Side-chain replacements in an antibody against a Mycoplasma DUF285 protein

The starting design is an antibody Fv directed at a DUF285 domain-containing protein from the Mycoplasma mycoides group. Every structure here is predicted, and every change in binding is a computer model's estimate, not a measurement.

Target sequence: MSKVKSLYNTFAGAVSFNRNISNWVTSNVENMQGTFSRAKSFSQNLSKWDVKKVIITKDFNKEVQNTFGNENLPKFNISITYSK

Starting design: VH: QVQLQQSGPELVRPGVSVKISCKGSGYTFTDAVVHWVKQSHAKSLEWIGVFLIEFNFANYNQKFKGRATMTVDKSSSTAYMELARLTSEDSAIYYCARGLMDNYDPLLPDYWGQGTSVTVSS VL: DIVLTQSPASLAVSLGQRATISCRASESLSGYVGDNLNWFQQKPGQPPKLLISAASKRASGVPARFIGSGSGTDFSLNIHPVEEDDTAMYFCQQDLSIPLTFGGGTKLEIK

Predicted starting complex, target first:
Amino acid sequence: MSKVKSLYNTFAGAVSFNRNISNWVTSNVENMQGTFSRAKSFSQNLSKWDVKKVIITKDFNKEVQNTFGNENLPKFNISITYSK
Amino acid sequence: QVQLQQSGPELVRPGVSVKISCKGSGYTFTDAVVHWVKQSHAKSLEWIGVFLIEFNFANYNQKFKGRATMTVDKSSSTAYMELARLTSEDSAIYYCARGLMDNYDPLLPDYWGQGTSVTVSS
Amino acid sequence: DIVLTQSPASLAVSLGQRATISCRASESLSGYVGDNLNWFQQKPGQPPKLLISAASKRASGVPARFIGSGSGTDFSLNIHPVEEDDTAMYFCQQDLSIPLTFGGGTKLEIK
């Protein structure tokens, strides 16, 4: 039973990280801002993450959209926005 | 009341390992992350890494990767950091600090342990 | 790595006056609810104690005379009026990006 509500910046700048975390329980997470910002090596498939409670996605995959994007992203109910 | 109680001072020879403990109380241990931070005699602070307790997962500062090992024992609410192949440059005070994953910013180190002095003598 | 540059390295302030400590980041620390810049106080023989999070949010129990401000790359901690108990090292710290990094510290003395 996960009580985790925030993954804010948890892998931000983790340039060598690319482990399979698709089985993490994310059902209570509300904040995914910057979770993989500049995580240059990350490319795992997170499309099965439960993101039904996520309300903040700004910069989720900032600067790594070309290596971690599209079909590998969680199926967010809201768009990812990016700071300048 | 949140408290992080660290193990006592260590005097060790070069080339060996040291393992420091950090027992958390006054909060739900598995809701937290645990940071490890080095403070050298120059007062500079260096982040060693963070352990995400719920996920049993460690993120290391690349500078310490391969020498530092962070672990936890959930049943005793205790985190550990082991530093290998010590040199005199590892002589420092080592802190644990917690963050909460139900907070908006889980990486915020809001409560710190008292510190563990490590002295590496030649 | 994000470099935080504090200034001055030390300062001496008369009782009751204003102390101003600066922290400059090598890149913007802008976040969703504020900037990812925290301030810590470390008294001799003690661990760091959180004063300010998100650039300006005082931690529980921190007196109102501690004021954090700034955004982007330029931040300050103001202490006014300075009291005897404020003699300490002060550190800024960023939690925008791994690795977490600290400023070099500022020593405040009451003269």
């Amino acid at each position: 039973m996960s009580k985790v509500k925030s993954l804010y910046n948890t892998f931000a700048g983790a340039v060598s990280f690319n482990r399979n975390i698709s089985n993490w329980v994310t059902s209570n997470v509300e904040n995914m801002q910057g979770t993989f910002s500049r995580a240059k090596s990350f490319s795992q498939n997170l499309s099965k993450w439960d993101v039904k409670k996520v309300i903040i996605t700004k910069d989720f995959n900032k600067e790594v959209q070309n290596t971690f994007g599209n079909e590998n992203l969680p199926k967010f109910n809201i768009s990812i926005t990016y700071s300048k | 009341q949140v408290q992080l109680q660290q193990s006592g001072p260590e005097l060790v020879r070069p080339g060996v390992s040291v393992k420091i403990s950090c027992k958390g109380s006054g909060y739900t241990f598995t809701d937290a992350v645990v940071h490890w931070v080095k403070q050298s005699h120059a007062k500079s602070l260096e982040w060693i890494g963070v352990f995400l307790i719920e996920f049993n997962f460690a993120n290391y500062n690349q500078k310490f990767k391969g020498r530092a090992t962070m672990t936890v024992d959930k049943s005793s609410s205790t985190a550990y950091m082991e530093l290998a192949r010590l040199t005199s440059e590892d002589s420092a005070i080592y802190y644990c600090a917690r963050g909460l994953m139900d907070n908006y910013d889980p990486l915020l180190p809001d409560y710190w342990g008292q510190g563990t002095s490590v002295t590496v003598s030649s | 790595d994000i470099v935080l540059t504090q200034s001055p390295a030390s300062l001496a302030v008369s009782l009751g006056q204003r102390a101003t400590i600066s922290c400059r980041a090598s890149e913007s620390l802008s976040g969703y609810v504020g900037d990812n810049l925290n301030w810590f106080q470390q008294k001799p023989g003690q661990p760091p104690k959180l004063l300010i999070s998100a650039a300006s949010k005082r931690a529980s129990g921190v007196p109102a005379r501690f004021i954090g401000s700034g955004s982007g790359t330029d931040f300050s901690l103001n202490i006014h009026p300075v009291e005897e108990d404020d003699t300490a090292m002060y550190f800024c710290q960023q939690d925008l990006s791994i690795p977490l990094t600290f400023g070099g510290g500022t020593k405040l003395e009451i003269k």

Numbering runs sequentially along each chain. In CDR-H2, heavy-chain Phe55 and Phe57 cover a largely hydrophobic patch that includes target Val4, Phe11, Phe17 and Trp24. CDR-H3 follows target Val4 through Asn9, partly through backbone hydrogen bonds. CDR-L1 meets target Tyr8, Gln33 and Ile56, while the CDR-L3 backbone bonds to target Asn9 and Ala12. Each trial modifies the best design so far, called the parent, and is compared with it.

1. Heavy-chain Y104T with light-chain D95R ranks far lower than the parent. Tyr104 in CDR-H3 rests against target Asn31, and the backbone of Asp95 in CDR-L3 bonds to target Asn9. The variant has no reliable predicted pose, so the lost ring and reversed charge are only possible causes.

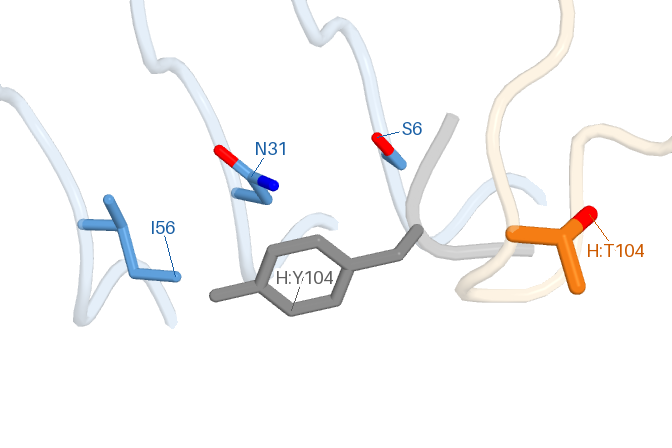
Heavy-chain Y104T overlaid on the parent's pose, with the old side chain gray, the new one orange, and target Ser6, Asn31 and Ile56 blue. In every panel, a dashed line is a polar contact in that particular model; the description keeps to bonds found in a majority of the models.

2. For heavy-chain F55M and M101L, the predicted effect is strongly negative. Both original residues touch target Val4, and Phe55 also meets target Trp24. The model cannot place the variant with confidence, but the result suggests that hydrophobicity alone is not enough at one or both sites.

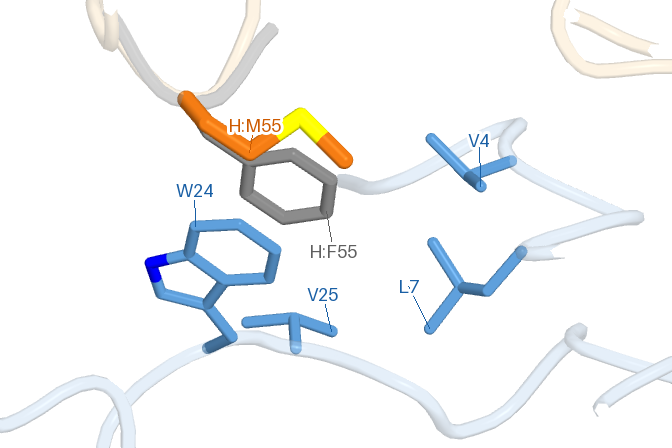
Heavy-chain F55M overlaid on the parent's pose near target Val4 and Trp24.

3. Light-chain G31E and Y32D underperform badly in silico. In CDR-L1, Gly31 grazes target Tyr8 and Gln33, while Tyr32 leans on target Ile56. Adjacent carboxylates may suit that nonpolar contact poorly, though no dependable pose is available to check this.

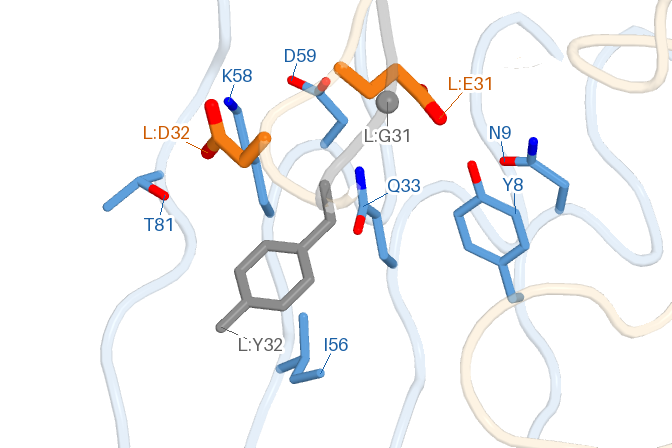
Light-chain G31E and Y32D on the parent's pose beside target Tyr8, Gln33 and Ile56.

4. Heavy-chain F57Y plus D102K ranks much lower. Phe57 sits among target Phe11, Phe17, Arg19 and Trp24, and Asp102 lies against target Lys5. The new arrangement is uncertain, but burying a hydroxyl or bringing two lysines together could be costly.

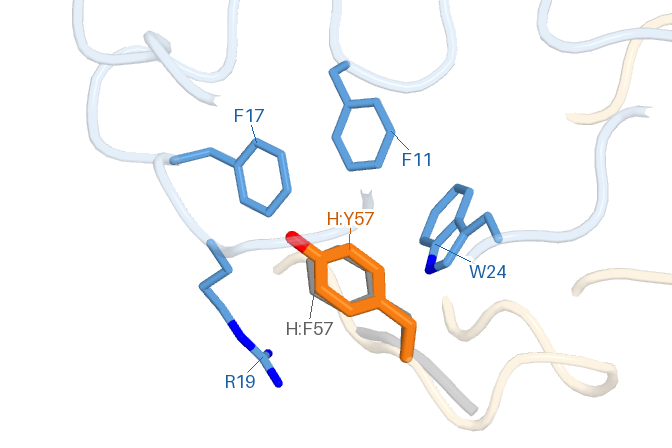
Heavy-chain F57Y on the parent's pose among target Phe11, Phe17, Arg19 and Trp24.

5. Heavy-chain M101F with light-chain S97F ranks higher, and both are carried forward. Ser97 in CDR-L3 scarcely reaches the target, whereas Phe97 lies across target Ala12, Gly13, Ser37 and Arg38. Phe101 still touches target Val4 and pairs with the backbone of target Ser6, although some binder contacts with target Asn9 disappear. The broader light-chain packing plausibly helps, but neither replacement is tested alone.

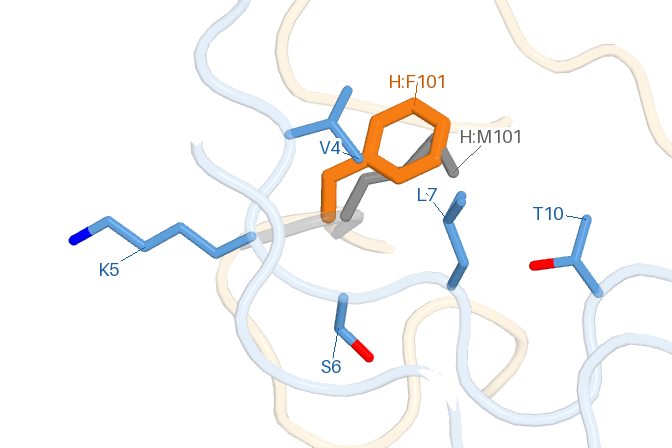
Heavy-chain M101F beside target Val4, Lys5 and Ser6.

6. Heavy-chain F57M and N103S have a negative predicted effect. Met57 still reaches the target's aromatic cluster, while Ser103 gives up a marginal contact with target Ser6. A flexible chain may fit the cluster less well than a flat ring, but the contacts do not clearly explain the decline.

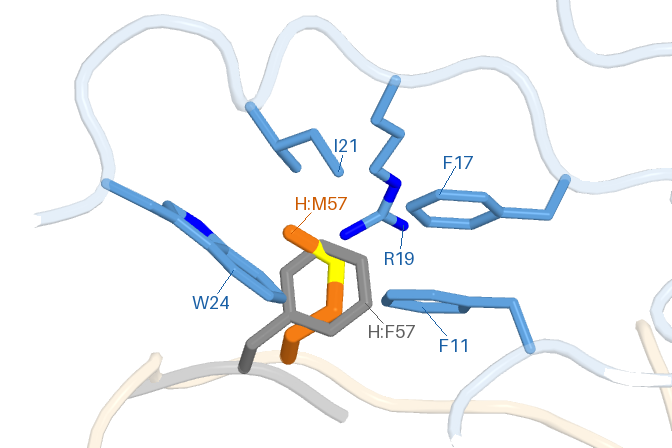
Heavy-chain F57M among target Phe11, Phe17, Arg19 and Trp24.

7. Combining heavy-chain D105P with light-chain Y32A underperforms in silico. Pro105 keeps the contact with target Tyr8, but Ala32 no longer reaches target Ile56. Heavy-chain Tyr104 also loses its backbone bond to target Ser6, perhaps because the neighboring proline constrains the loop.

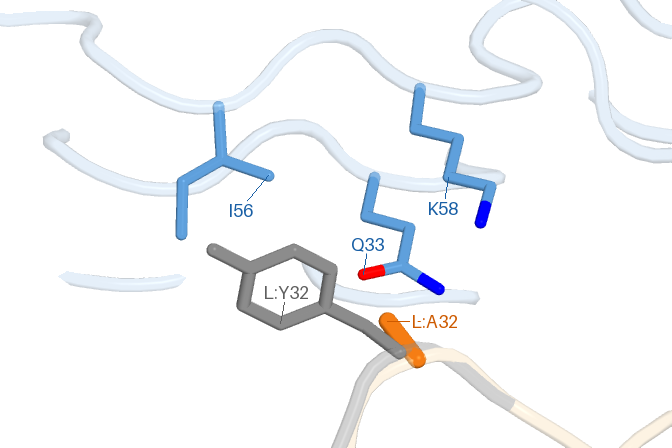
Light-chain Y32A near target Gln33, Ile56 and Lys58.

8. With heavy-chain N59Y and light-chain L96S, the design ranks far lower. In the parent, Asn59 of CDR-H2 bonds to the backbone of target Thr10 and touches target Phe11, while the Leu96 backbone bonds to target Asn9. Tyrosine might crowd its site, or serine might loosen CDR-L3, but no trustworthy pose emerges.

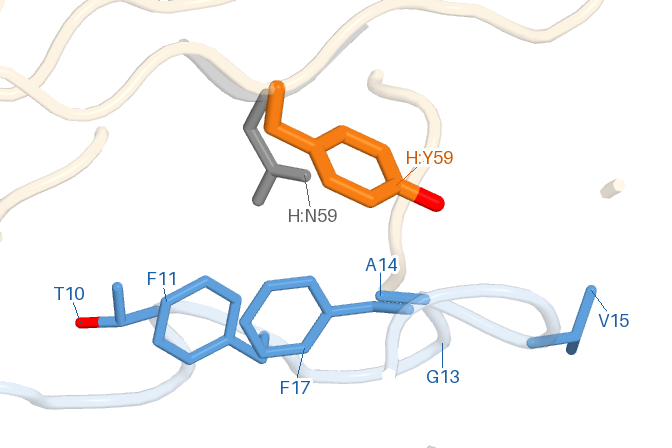
Heavy-chain N59Y on the parent's pose near target Thr10, Phe11 and Ala14.

9. Light-chain N36I and L96A give a sharply negative predicted effect. Asn36 in CDR-L1 hydrogen-bonds to target Tyr8, which an isoleucine side chain cannot do. Alanine also trims Leu96, and with the pose unresolved, either change could be responsible.

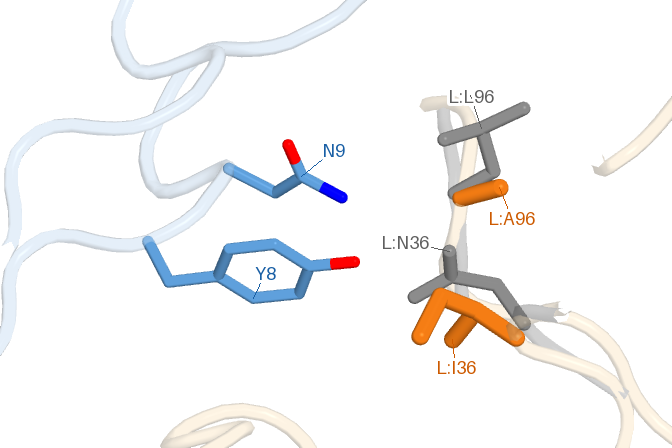
Light-chain L96A and N36I on the parent's pose beside target Tyr8 and Asn9.

10. Light-chain E27I plus L96F underperforms by a wide margin in silico. Isoleucine cannot keep the salt bridge from Glu27 in CDR-L1 to target Arg38, and the complex is not confidently modelled. Every Leu96 variant so far fares poorly, suggesting that leucine supports its loop, though each carries a second replacement.

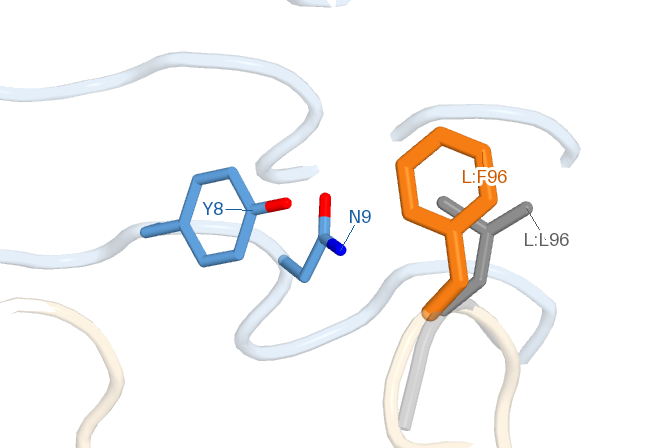
Light-chain L96F on the parent's pose beside target Tyr8 and Asn9.

11. Heavy-chain F55Y with D102R ranks much lower. Tyrosine retains the ring that meets target Val4 and Trp24 in the parent, while arginine adds positive charge near target Lys3 and Lys5. Repulsion would fit trial 4 too, but remains an inference without a reliable pose.

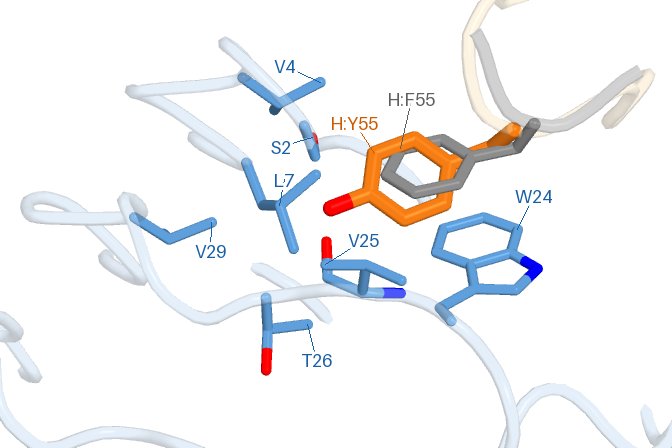
Heavy-chain F55Y on the parent's pose near target Val4, Trp24 and Val25.

12. For heavy-chain F57W and light-chain I98A, the predicted effect is negative. Trp57 keeps target Phe11 and Phe17 but loses target Trp24. Ala98 preserves the backbone bond to target Ala12 but lacks isoleucine's contact with target Phe11. Thinner coverage of the aromatic patch is a likely cause.

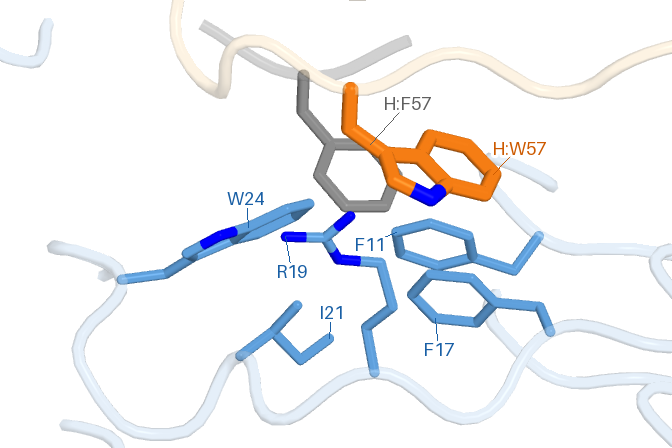
Heavy-chain F57W among target Phe11, Phe17 and Trp24.

13. Heavy-chain L52I and F55W underperform severely in silico. Both parent residues press against target Trp24. Shifting a branch and enlarging a ring may overcrowd this corner, although the variant's placement is too uncertain to tell.

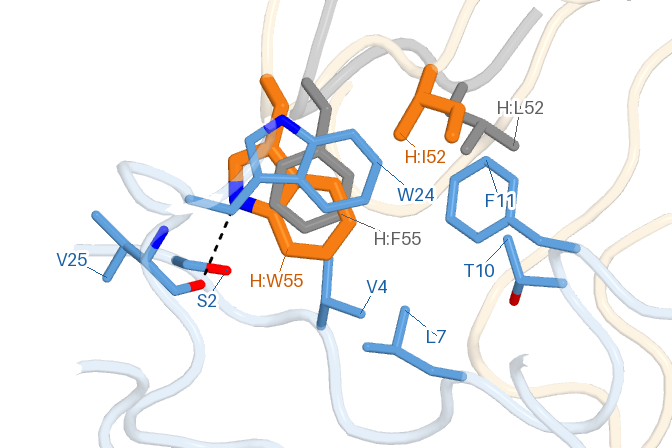
Heavy-chain F55W and L52I near target Val4, Phe11 and Trp24.

14. Pairing heavy-chain F55Y with light-chain F97S ranks far lower. Returning to serine removes the ring that spans target Ala12, Gly13, Ser37 and Arg38. That loss could explain the drop, but no firm pose shows what Tyr55 contributes.

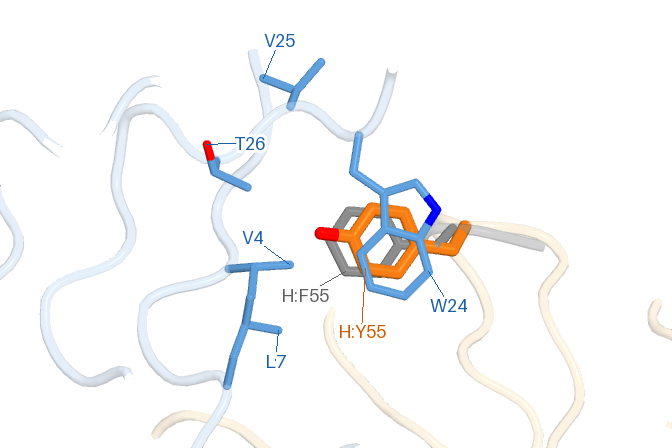
Heavy-chain F55Y on the parent's pose beside target Val4, Trp24 and Val25.

15. Heavy-chain D105K and light-chain F97W have a strongly negative predicted effect. Lys105 only brushes target Tyr8, and Trp97 loses target Gly13. Heavy-chain Phe101 and Tyr104 both lose their backbone bonds to target Ser6, suggesting that CDR-H3 sits less securely.

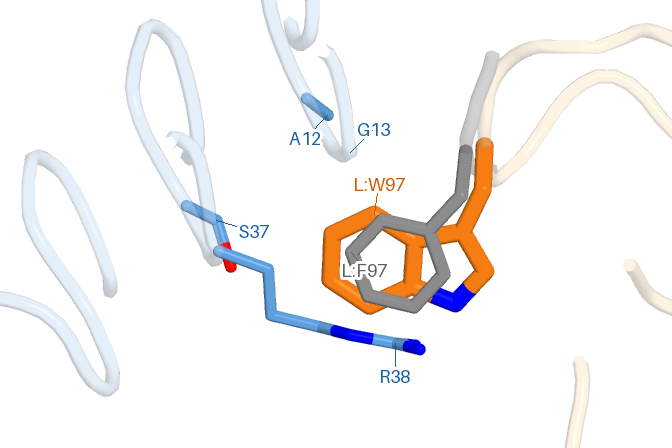
Light-chain F97W near target Ala12, Gly13, Ser37 and Arg38.

16. Heavy-chain F101M plus light-chain I98R ranks much lower. Met101 keeps the contacts of Phe101. Arg98 trades packing against target Phe11 for bonds to the backbone of target Asn9 and Thr10, while heavy-chain Asn59 loses target Phe11 and heavy-chain Tyr104 loses its bond to target Ser6. Accommodating a long, charged side chain may cost more than its bonds return.

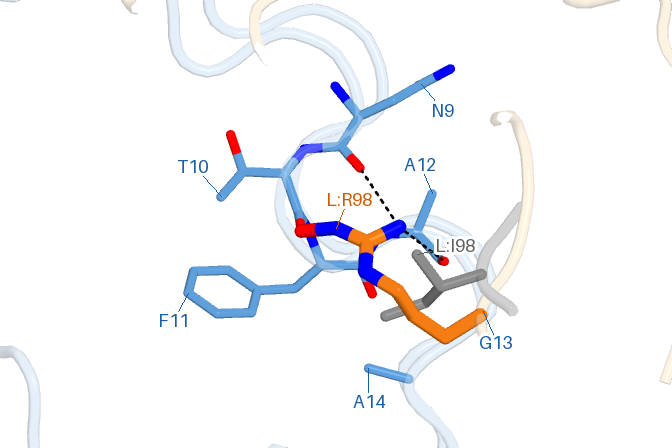
Light-chain I98R beside target Asn9, Thr10, Phe11 and Ala12.

17. Heavy-chain F55Y with light-chain I98Q greatly outperforms the parent in silico and takes its place. Tyr55 stays against target Val4 and Trp24 and adds a hydrogen bond to the backbone of target Val25. Gln98 gives up target Phe11 but bonds to the backbone of target Thr10, without arginine's charge. Both new bonds may contribute, and the losses in trials 11 and 14 may reflect the replacements that accompany F55Y there.

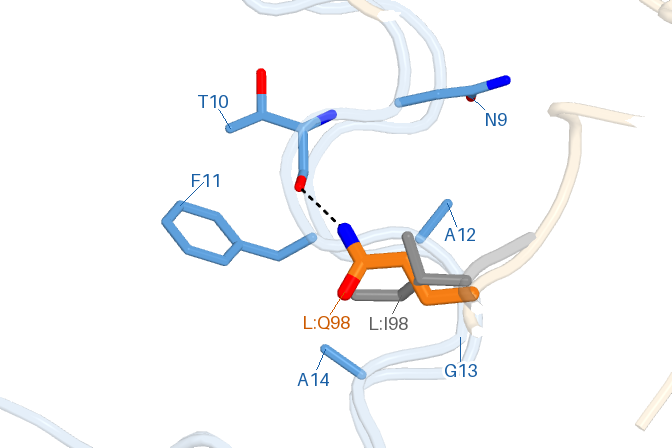
Light-chain I98Q beside target Thr10, Phe11 and Ala12.

18. For heavy-chain N59L and D102S, the predicted effect is positive, and both are kept. In this parent, Asn59 only skims target Phe11 and Ala14, whereas Leu59 settles against that phenylalanine. Ser102 gives up a salt bridge to target Lys5, and heavy-chain Asp31 gains contact with target Lys3. Leucine may restore the nonpolar cover lost with light-chain Ile98, though its effect is not isolated.

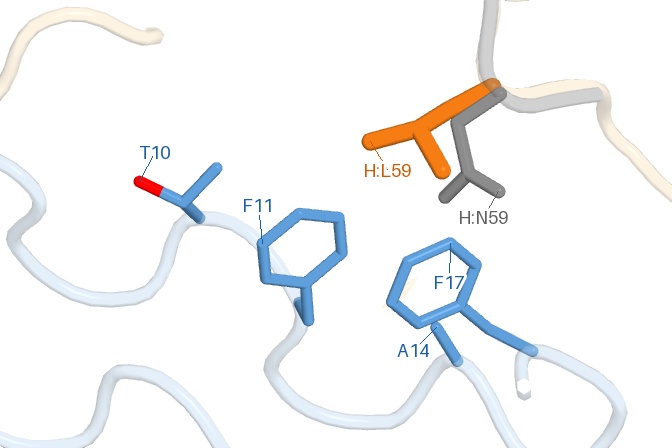
Heavy-chain N59L near target Thr10, Phe11, Ala14 and Phe17.

The best design comes from trial 18 and ranks far higher than the start, with a confidently predicted interface. It carries heavy-chain F55Y, N59L, M101F and D102S, and light-chain S97F and I98Q.

Final design: VH: QVQLQQSGPELVRPGVSVKISCKGSGYTFTDAVVHWVKQSHAKSLEWIGVFLIEYNFALYNQKFKGRATMTVDKSSSTAYMELARLTSEDSAIYYCARGLFSNYDPLLPDYWGQGTSVTVSS VL: DIVLTQSPASLAVSLGQRATISCRASESLSGYVGDNLNWFQQKPGQPPKLLISAASKRASGVPARFIGSGSGTDFSLNIHPVEEDDTAMYFCQQDLFQPLTFGGGTKLEIK

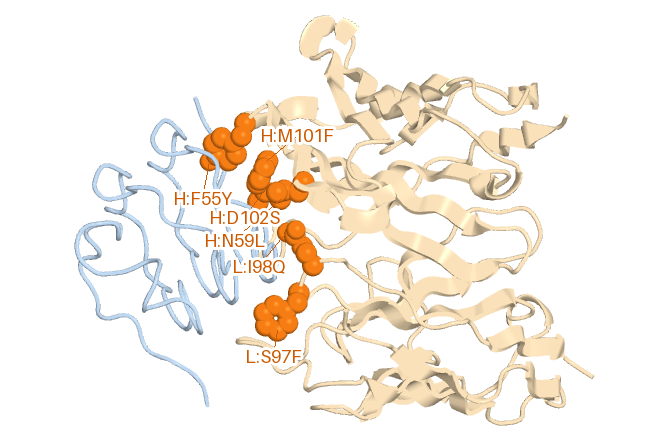
The final complex, with the target pale blue, the binder pale orange, and side chains that differ from the start as orange spheres.

The predictions favor a binder that covers this target's hydrophobic patch and hydrogen-bonds to the backbone nearby. On the heavy chain, that means Phe57 in the aromatic cluster, leucines at 52 and 59 against target Trp24 and Phe11, and Tyr55 offering both a ring and a hydroxyl. Heavy-chain Phe101 and Tyr104 hold CDR-H3 along target Val4 to Tyr8. On the light chain, the favored residues are Phe97 for broad packing, neutral Gln98 for the backbone of target Thr10, Leu96 beside target Asn9, Asn36 for target Tyr8, and acidic Glu27 for target Arg38.

Because the replacements come in pairs, the cautions are tentative. The predictions disfavor positive charge at heavy-chain 102 and 105 or light-chain 98, tryptophan at heavy-chain 55 and 57 or light-chain 97, removal of the light-chain Tyr32 ring, and changes that disturb the hydrogen bonds to target Ser6.